Target, an AAA+ ATPase domain-containing protein from Thermoproteaceae: MFTVFIVGTAGSGKTTLVSTFAEWLENNQYDVAIVNLDPAVEYVPYIPDIDIRDVVSARELMRKYKLGPNGSIIAAIDMLAVRAQEIKSQIMDIGANYVLIDTPGQMELFAFRSVGSVLINRLSMDRSAVVFVIDATQAQTPSGYVSSMLLALSTQFRFNMPQVNVLNKIDLLDRSVVDEILEWSEETDLLREALMSNQANKLEADLSVRLSDILTAIGTIPRPIPISAKTGEGLDALYRVLHNVYVGGSDYDYLE

Starting binder, a nanobody (VHH): EVQLLESGGGEVQPGGSLRLSCAASGFTFSNYIMSWYRQAPGKQREWVSTIGAVGMTEYAESVKGRFTISRDNAKNTLYLQMSSLRAEDTAVYYCAKLRNDAPYVTSPSSADYWGQGTLVTVKP

Here is the predicted structure of the unmutated complex.
Amino acid sequence: MFTVFIVGTAGSGKTTLVSTFAEWLENNQYDVAIVNLDPAVEYVPYIPDIDIRDVVSARELMRKYKLGPNGSIIAAIDMLAVRAQEIKSQIMDIGANYVLIDTPGQMELFAFRSVGSVLINRLSMDRSAVVFVIDATQAQTPSGYVSSMLLALSTQFRFNMPQVNVLNKIDLLDRSVVDEILEWSEETDLLREALMSNQANKLEADLSVRLSDILTAIGTIPRPIPISAKTGEGLDALYRVLHNVYVGGSDYDYLE
Amino acid sequence: EVQLLESGGGEVQPGGSLRLSCAASGFTFSNYIMSWYRQAPGKQREWVSTIGAVGMTEYAESVKGRFTISRDNAKNTLYLQMSSLRAEDTAVYYCAKLRNDAPYVTSPSSADYWGQGTLVTVKP
């Protein structure tokens, strides 16, 4: 069983990726389960096998503790962390090869608060990974790219598990723009030069260059995989990278 | 060094009340789920109550409605307000820091650090 947490900012295409990648895995003869871990989502384009909205009622927490909408989401995440054994048992009972977990879309309430990292760590299995979803339309500038990579680094430190970054929505950009973003991820000198030439504020440019040098020197942030959750482009590459993260087991063990 | 120091135990009449405290140090208290366990003489350590990082709570059925777990993250302190105490509540009460990767809050094996305990005696 390989448990994959899908993380990303609101509007990054995270929930669409869960739906499309689940279909891709099924078409490639894998059993897949989908977990909705977002207490605030109204609509998802998939049928979850486990839906935490059935486990924890954000409305009941709002009433009981007199919370606002954001407070009720935080409380729901905290209650899920306290009841993590219930969720883990349901996941284990399904027995799927892959478990895709659609995490809350409001990263300021989930990924950047202690309650979110507690929940993820208590739900993690022996073989777990994070897929961090970057919106390519926000990463098409050098500063936007560095900002997106800093968010990816933050989640990697908070969740303390293997992480794969994806550059989503490449279907919305010209190929030359996508290629330029990927060149920044591969060639430190090109990113540095682009940062210096695109900044009006010299101090801001220098800080951005120093941050980008640190990000590449750490070597713990994988370069992003270009994908389209909408069209399915690049999902084979995502699968191959996730398979390498699963090192210590063979995918043929699940084909039988 | 992780340290958990319980206090507030003592003798009380049936129907009485006590408030237990646990001072925590050596870790980022606000990042962890915290629990109370108890151990009566000759019995196994049993789960009493758990509190999430921002205050969501669960209780053992035997104490629900009588005990209230709380935390003050600014003071790094865990509390257990006990009321309507009964003879069967007599035990050593332990503060526990739970591992963030352990899903079973009711199992003592989910705790990575324990306090020394504080004795609560409810007179027969």
């Amino acid at each position: 069983m390989f448990t994959v947490f899908i993380v990303g900012t609101a509007g990054s295409g995270k929930t669409t990726l869960v739906s499309t990648f689940a279909e891709w895995l099924e078409n490639n003869q894998y059993d897949v389960a989908i977990v909705n871990l977002d207490p605030a989502v109204e609509y998802v384009p998939y049928i979850p096998d486990i839906d935490i909205r059935d486990v924890v009622s954000a409305r009941e927490l709002m009433r009981k503790y007199k919370l606002g909408p954001n407070g009720s989401i935080i409380a729901a995440i905290d209650m899920l962390a306290v009841r993590a054994q219930e969720i883990k048992s349901q996941i284990m009972d399904i027995g799927a090869n892959y478990v895709l977990i659609d995490t809350p879309g409001q990263m300021e309430l989930f990924a950047f608060r202690s309650v979110g990292s507690v929940l993820i760590n208590r739900l993690s299995m022996d073989r777990s990974a994070v897929v961090f979803v970057i919106d390519a339309t926000q990463a098409q500038t050098p500063s936007g790219y560095v900002s997106s990579m800093l968010l990816a680094l933050s989640t990697q430190f908070r969740f303390n598990m293997p992480q794969v970054n994806v550059l989503n929505k490449i279907d919305l950009l010209d190929r030359s723009v996508v290629d330029e973003i990927l060149e920044w991820s591969e060639e430190t000198d090109l990113l540095r030069e682009a940062l210096m030439s695109n900044q009006a504020n010299k101090l801001e440019a220098d800080l951005s260059v120093r941050l980008s040098d640190i990000l590449t020197a750490i070597g713990t942030i994988p370069r992003p995989i270009p994908i389209s959750a909408k069209t399915g482009e690049g999902l084979d590459a995502l699968y191959r990278v996730l398979h390498n993260v699963y090192v210590g087991g063979s995918d043929y063990d699940y084909l039988e | 060094e992780v340290q958990l120091l319980e206090s507030g135990g003592g003798e009380v009449q049936p129907g009485g009340s006590l408030r237990l405290s646990c001072a925590a140090s050596g870790f980022t208290f606000s990042n962890y789920i915290m629990s109370w366990y108890r151990q009566a003489p000759g019995k196994q350590r049993e789960w009493v109550s758990t509190i999430g990082a921002v205050g969501m709570t669960e209780y053992a059925e035997s104490v629900k409605g009588r005990f209230t777990i709380s935390r003050d993250n600014a003071k790094n302190t865990l509390y257990l307000q006990m009321s309507s105490l009964r003879a069967e509540d007599t035990a050593v009460y332990y503060c526990a820091k739970l591992r963030n990767d352990a899903p079973y809050v009711t199992s003592p094996s989910s705790a990575d650090y324990w306090g020394q305990g504080t004795l609560v005696t409810v007179k027969p």

The site lies on target helices, where nonpolar residues such as Ile74, Val82 and Val118 mix with polar Asp78, Gln85 and Arg122. The binder's CDR2 backbone hydrogen-bonds to Asp78, its CDR3 backbone to Gln85 and Arg122, and CDR1 adds side-chain packing. Numbering is sequential along each chain and follows no antibody scheme. All structures and binding effects here are computed, not measured.

## Design 1: Asn31Asp

Q: What does a negative charge in CDR1 do?

A: Asn31Asp gives a predicted gain and becomes the current lead. Asparagine only grazes target Ser114 and Val118, while the similarly sized aspartate settles against Ser114. Its carboxylate may be a better partner for the serine hydroxyl.

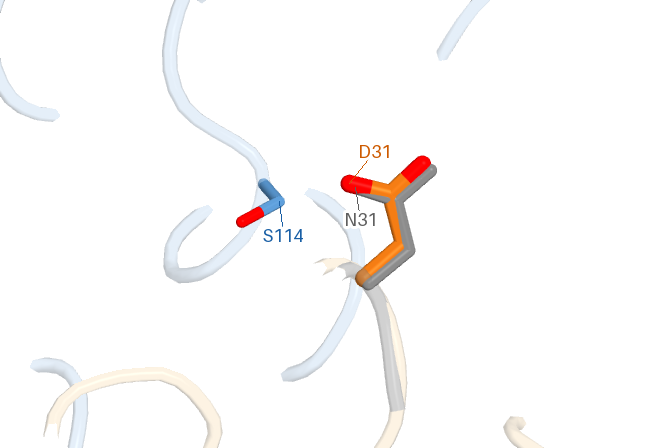
Asn31Asp beside target Ser114, with the old side chain gray, the new one orange and the target blue. These views use one predicted model apiece and draw its polar contacts as dashes; the text counts only contacts that most of the models share.

## Design 2: Met56Ile

Q: How does a branched side chain fare at this CDR2 position?

A: Met56Ile is computed to be unfavorable and is dropped. Isoleucine keeps methionine's contacts with target Ala75, Asp78 and Met79 and also touches Tyr65, so the contacts do not explain the loss.

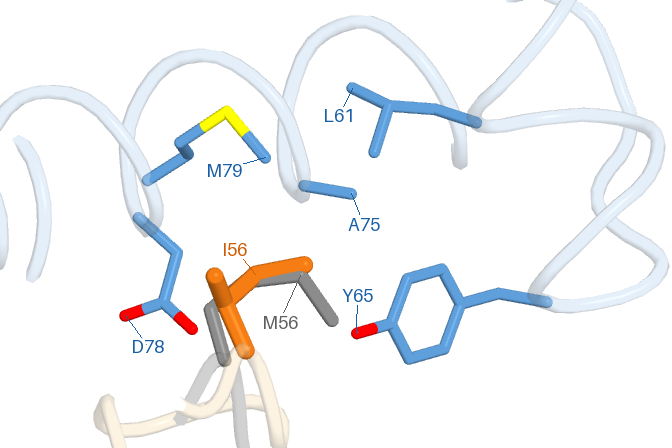
Met56Ile with target Leu61, Tyr65, Ala75, Asp78 and Met79.

## Design 3: Ile33Met + Gly55Asn

Q: What happens when CDR1 and CDR2 change together?

A: Ile33Met + Gly55Asn brings a large predicted loss, and the current lead stays. Ile33 lies against target Ala81, Val82, Val118 and Arg122, and the Gly55 backbone bonds to target Asp78. The variant cannot be placed reliably, and neither replacement can be blamed alone.

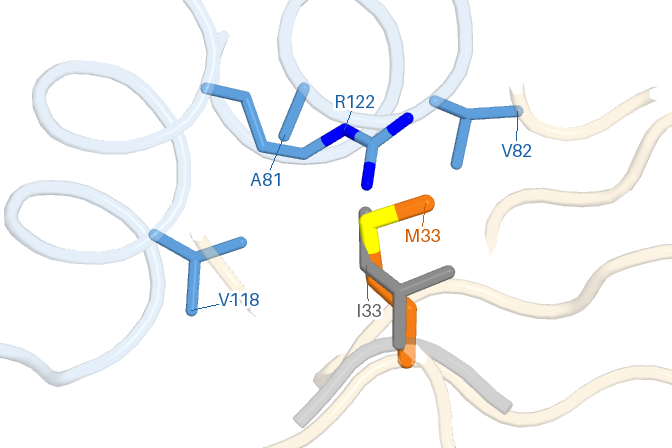
Ile33Met with target Ala81, Val82, Val118 and Arg122.

## Design 4: Gly52Ile + Gly55Ala

Q: What if two CDR2 glycines acquire side chains?

A: The calculation strongly disfavors Gly52Ile + Gly55Ala, so both glycines remain. Gly52 skims target Asp78 and Val82, near the bond from Gly55 to Asp78. Added atoms may crowd or reshape this turn, though there is no dependable model of the variant complex to show it.

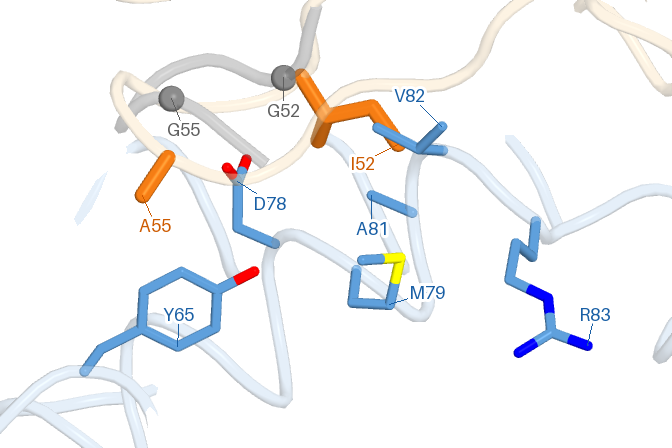
Gly52Ile + Gly55Ala laid onto the earlier design's pose, near target Asp78, Met79 and Val82.

## Design 5: Val105Pro

Q: How does CDR3 respond to another proline?

A: Val105Pro is computed to be highly unfavorable and is discarded. Valine only brushes target Val82, Gln85 and Arg122, yet the variant has no clear binding geometry. Proline restricts the backbone and removes its amide hydrogen, which may disturb the loop.

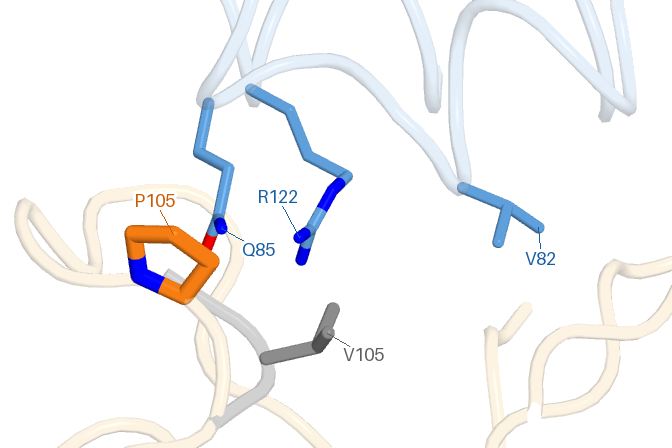
Val105Pro laid onto the earlier design's pose, with target Val82, Gln85 and Arg122.

## Design 6: Ile33Leu

Q: Does it matter where this CDR1 side chain branches?

A: Ile33Leu is about neutral in the calculation, leaving the current lead in place. Leucine retains the packing against target Ala81, Val82 and Arg122 but loses Val118. Either isomer appears to suit this largely nonpolar patch.

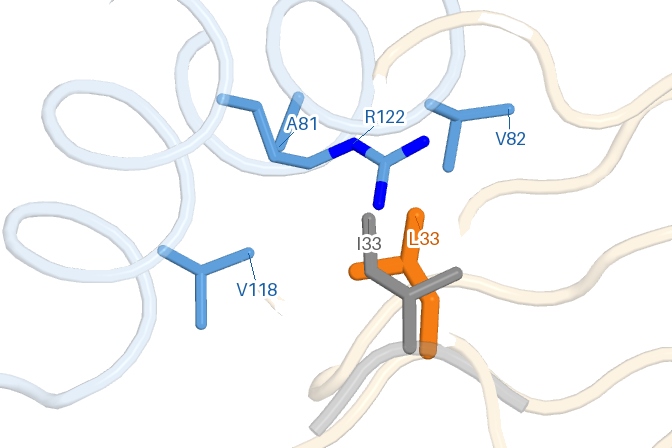
Ile33Leu with target Ala81, Val82, Val118 and Arg122.

## Design 7: Val54Glu + Thr106Leu

Q: What comes of adding a charge to CDR2 and a nonpolar group to CDR3?

A: Val54Glu + Thr106Leu yields a predicted loss and is not kept. Glu54 preserves valine's contacts with target Ile74, Asp78 and Val115 and adds a salt bridge to target Arg113. Leu106 meets target Gln85 more fully than threonine does, while binder Ile33 loses target Val82. The cost of holding a carboxylate near Asp78 and nonpolar residues may outweigh the bridge, but neither replacement is tested alone.

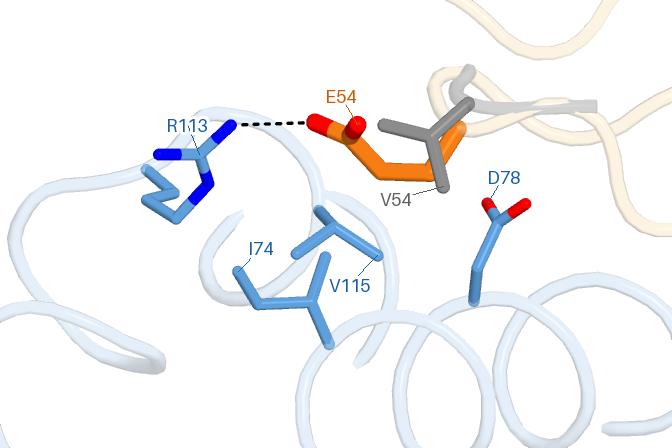
Val54Glu with target Ile74, Asp78, Arg113 and Val115.

## Design 8: Val54Leu

Q: How about a larger nonpolar residue at the same position?

A: A large predicted loss follows from Val54Leu, so valine stays. Valine fits against target Ile74, Asp78 and Val115, whereas the leucine variant cannot be positioned with confidence. Its branch, farther from the backbone, may fit this surface poorly.

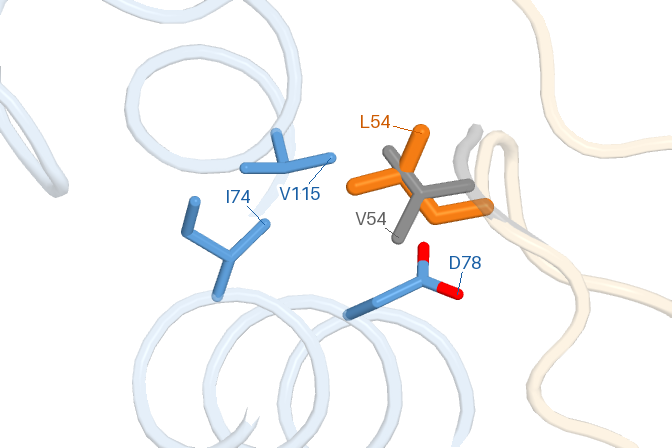
Val54Leu with target Ile74, Asp78 and Val115.

## Design 9: Ile33Leu + Pro103Ala

Q: What if leucine 33 is paired with removal of a CDR3 proline?

A: Ile33Leu + Pro103Ala is favored by the calculation and becomes the current lead. Leu33 again gives up target Val118. Where Pro103 touches only target Lys88, Ala103 also reaches Ala84 and bonds backbone to backbone with Gln85. Since Ile33Leu alone is neutral, the gain probably depends on alanine, which may let the loop settle more easily. Proline makes these same contacts in the starting model, however, so that reason is tentative.

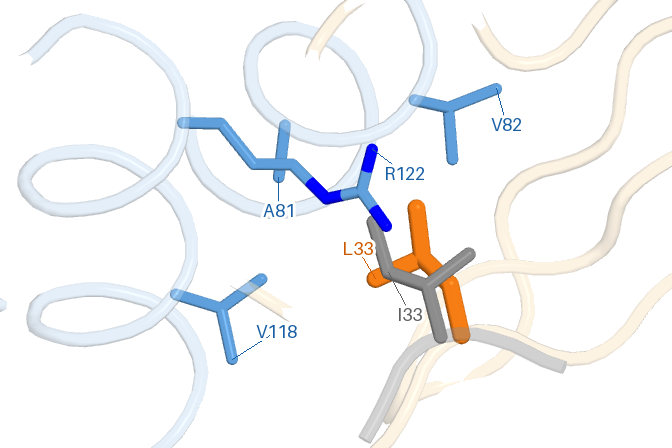
Ile33Leu with target Ala81, Val82, Val118 and Arg122.

## Design 10: Val54Met

Q: What does a long, unbranched side chain do at position 54?

A: Val54Met makes essentially no predicted difference and is not adopted. Like valine, methionine rests on target Ile74, Asp78 and Val115 and keeps the backbone bond to Asp78. Size alone therefore seems not to explain leucine's result, although the surrounding binder sequence also differs.

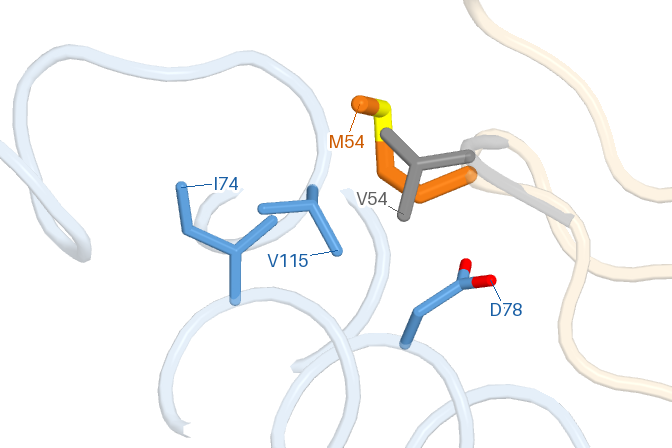
Val54Met with target Ile74, Asp78 and Val115.

## Design 11: Ala53Leu

Q: And if the neighboring CDR2 residue grows instead?

A: Ala53Leu produces a large predicted gain and is carried forward. Alanine offers just a backbone bond to target Asp78. Leucine keeps it and extends onto target Ser114, Val115 and Val118, probably burying more nonpolar surface. Elsewhere, binder Tyr104 reaches target Lys88 and binder Thr106 hydrogen-bonds to target Gln85. Binder Glu58 loses target Val82 and Arg83, including its salt bridge.

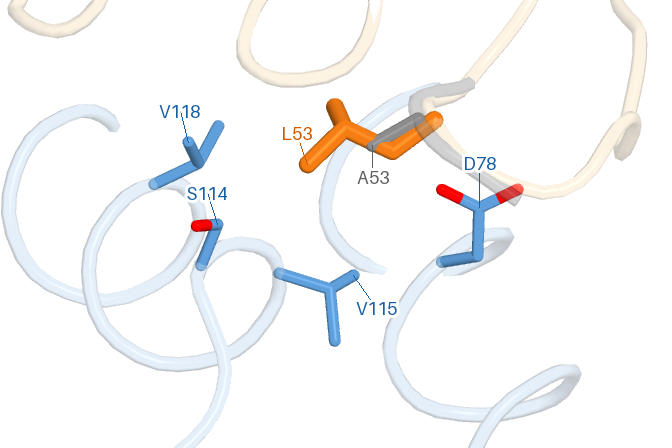
Ala53Leu with target Asp78, Ser114, Val115 and Val118.

## Design 12: Asp101Ile

Q: What is the effect of a nonpolar residue where CDR3 borders the site?

A: Asp101Ile is disfavored by the calculation, and the current lead stands. Both side chains make only glancing contact with target Asn121 and Arg122. The binder loses packing from Leu33 to target Ala81 and from Asn100 to target Val118, along with the Thr106 backbone bond to target Gln85. Aspartate may thus help indirectly, by supporting the loop's shape.

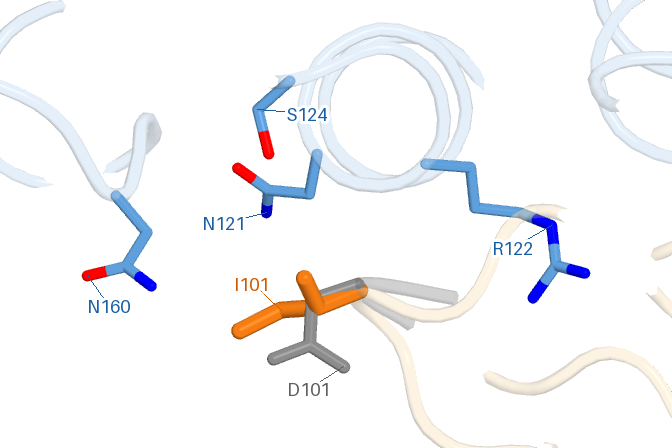
Asp101Ile with target Asn121, Arg122, Ser124 and Asn160.

## Design 13: Leu33Trp + Asn100His

Q: How do aromatic rings fare in CDR1 and CDR3?

A: Leu33Trp + Asn100His is computed to be very unfavorable and is set aside. In the current lead, Leu33 contacts target Ala81, Val82 and Arg122, while Asn100 touches target Val118 and bonds to the Arg122 backbone. The variant has no trustworthy placement. Crowding is plausible, but either ring could be responsible.

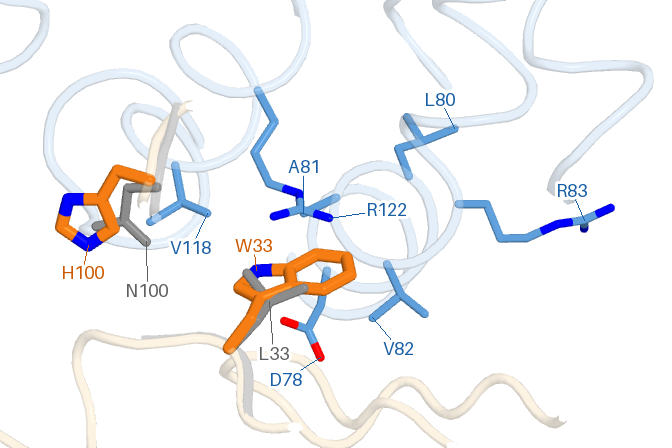
Leu33Trp + Asn100His laid onto the earlier design's pose, near target Ala81, Val82, Val118 and Arg122.

## Design 14: Asp31Asn + Leu33Phe

Q: What if CDR1 regains its asparagine and takes a phenylalanine?

A: Asp31Asn + Leu33Phe results in a predicted loss and is rejected. Position 31 hydrogen-bonds to target Ser114 either way. Phe33 adds target Val118 to leucine's contacts, and binder Met56 and Glu58 gain packing. However, binder Leu53 loses Val118, Asn100 its backbone bond to target Arg122, and Ala103 its contact with target Lys88. The ring may displace its neighbors, though undoing the earlier favorable Asn31Asp could also contribute.

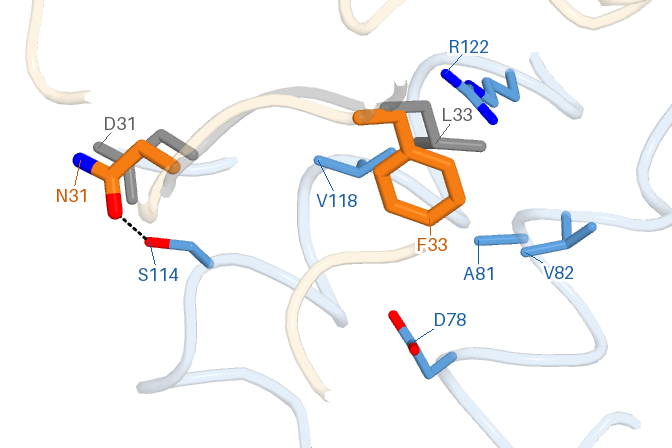
Asp31Asn + Leu33Phe with target Ala81, Val82, Ser114, Val118 and Arg122.

## The best design and what the target wants

The best overall is design 11: EVQLLESGGGEVQPGGSLRLSCAASGFTFSDYLMSWYRQAPGKQREWVSTIGLVGMTEYAESVKGRFTISRDNAKNTLYLQMSSLRAEDTAVYYCAKLRNDAAYVTSPSSADYWGQGTLVTVKP

It carries Asn31Asp + Ile33Leu + Ala53Leu + Pro103Ala, with a large predicted gain over the start and a confidently modelled interface.

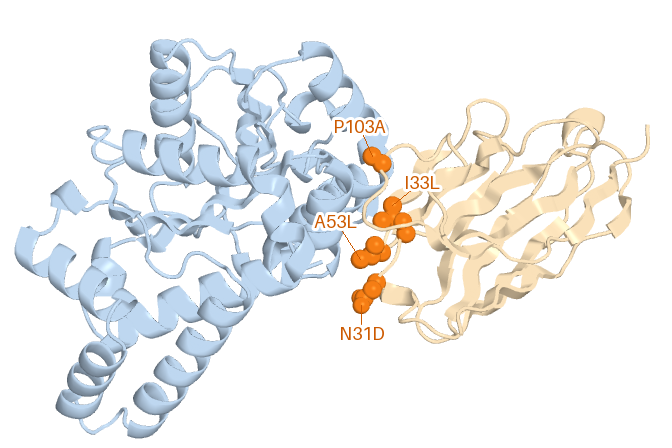
The final complex, with the target pale blue, the binder pale orange and side chains that differ from the start as orange spheres.

The predictions favor a binder anchored by backbone hydrogen bonds: positions 53 to 56 to target Asp78, and CDR3 to target Arg122 and Gln85. Around these, they favor leucine at 53 to cover target Val115 and Val118, aspartate at 31 facing target Ser114, and probably alanine at 103. Leucine or isoleucine suits 33, valine or methionine suits 54, and methionine is preferred over isoleucine at 56.

They argue against leucine at 54, isoleucine at 101 and proline at 105. From paired replacements only, they also suggest keeping glycine at 52 and 55 and avoiding aromatic rings at 33 and 100, glutamate at 54 and leucine at 106.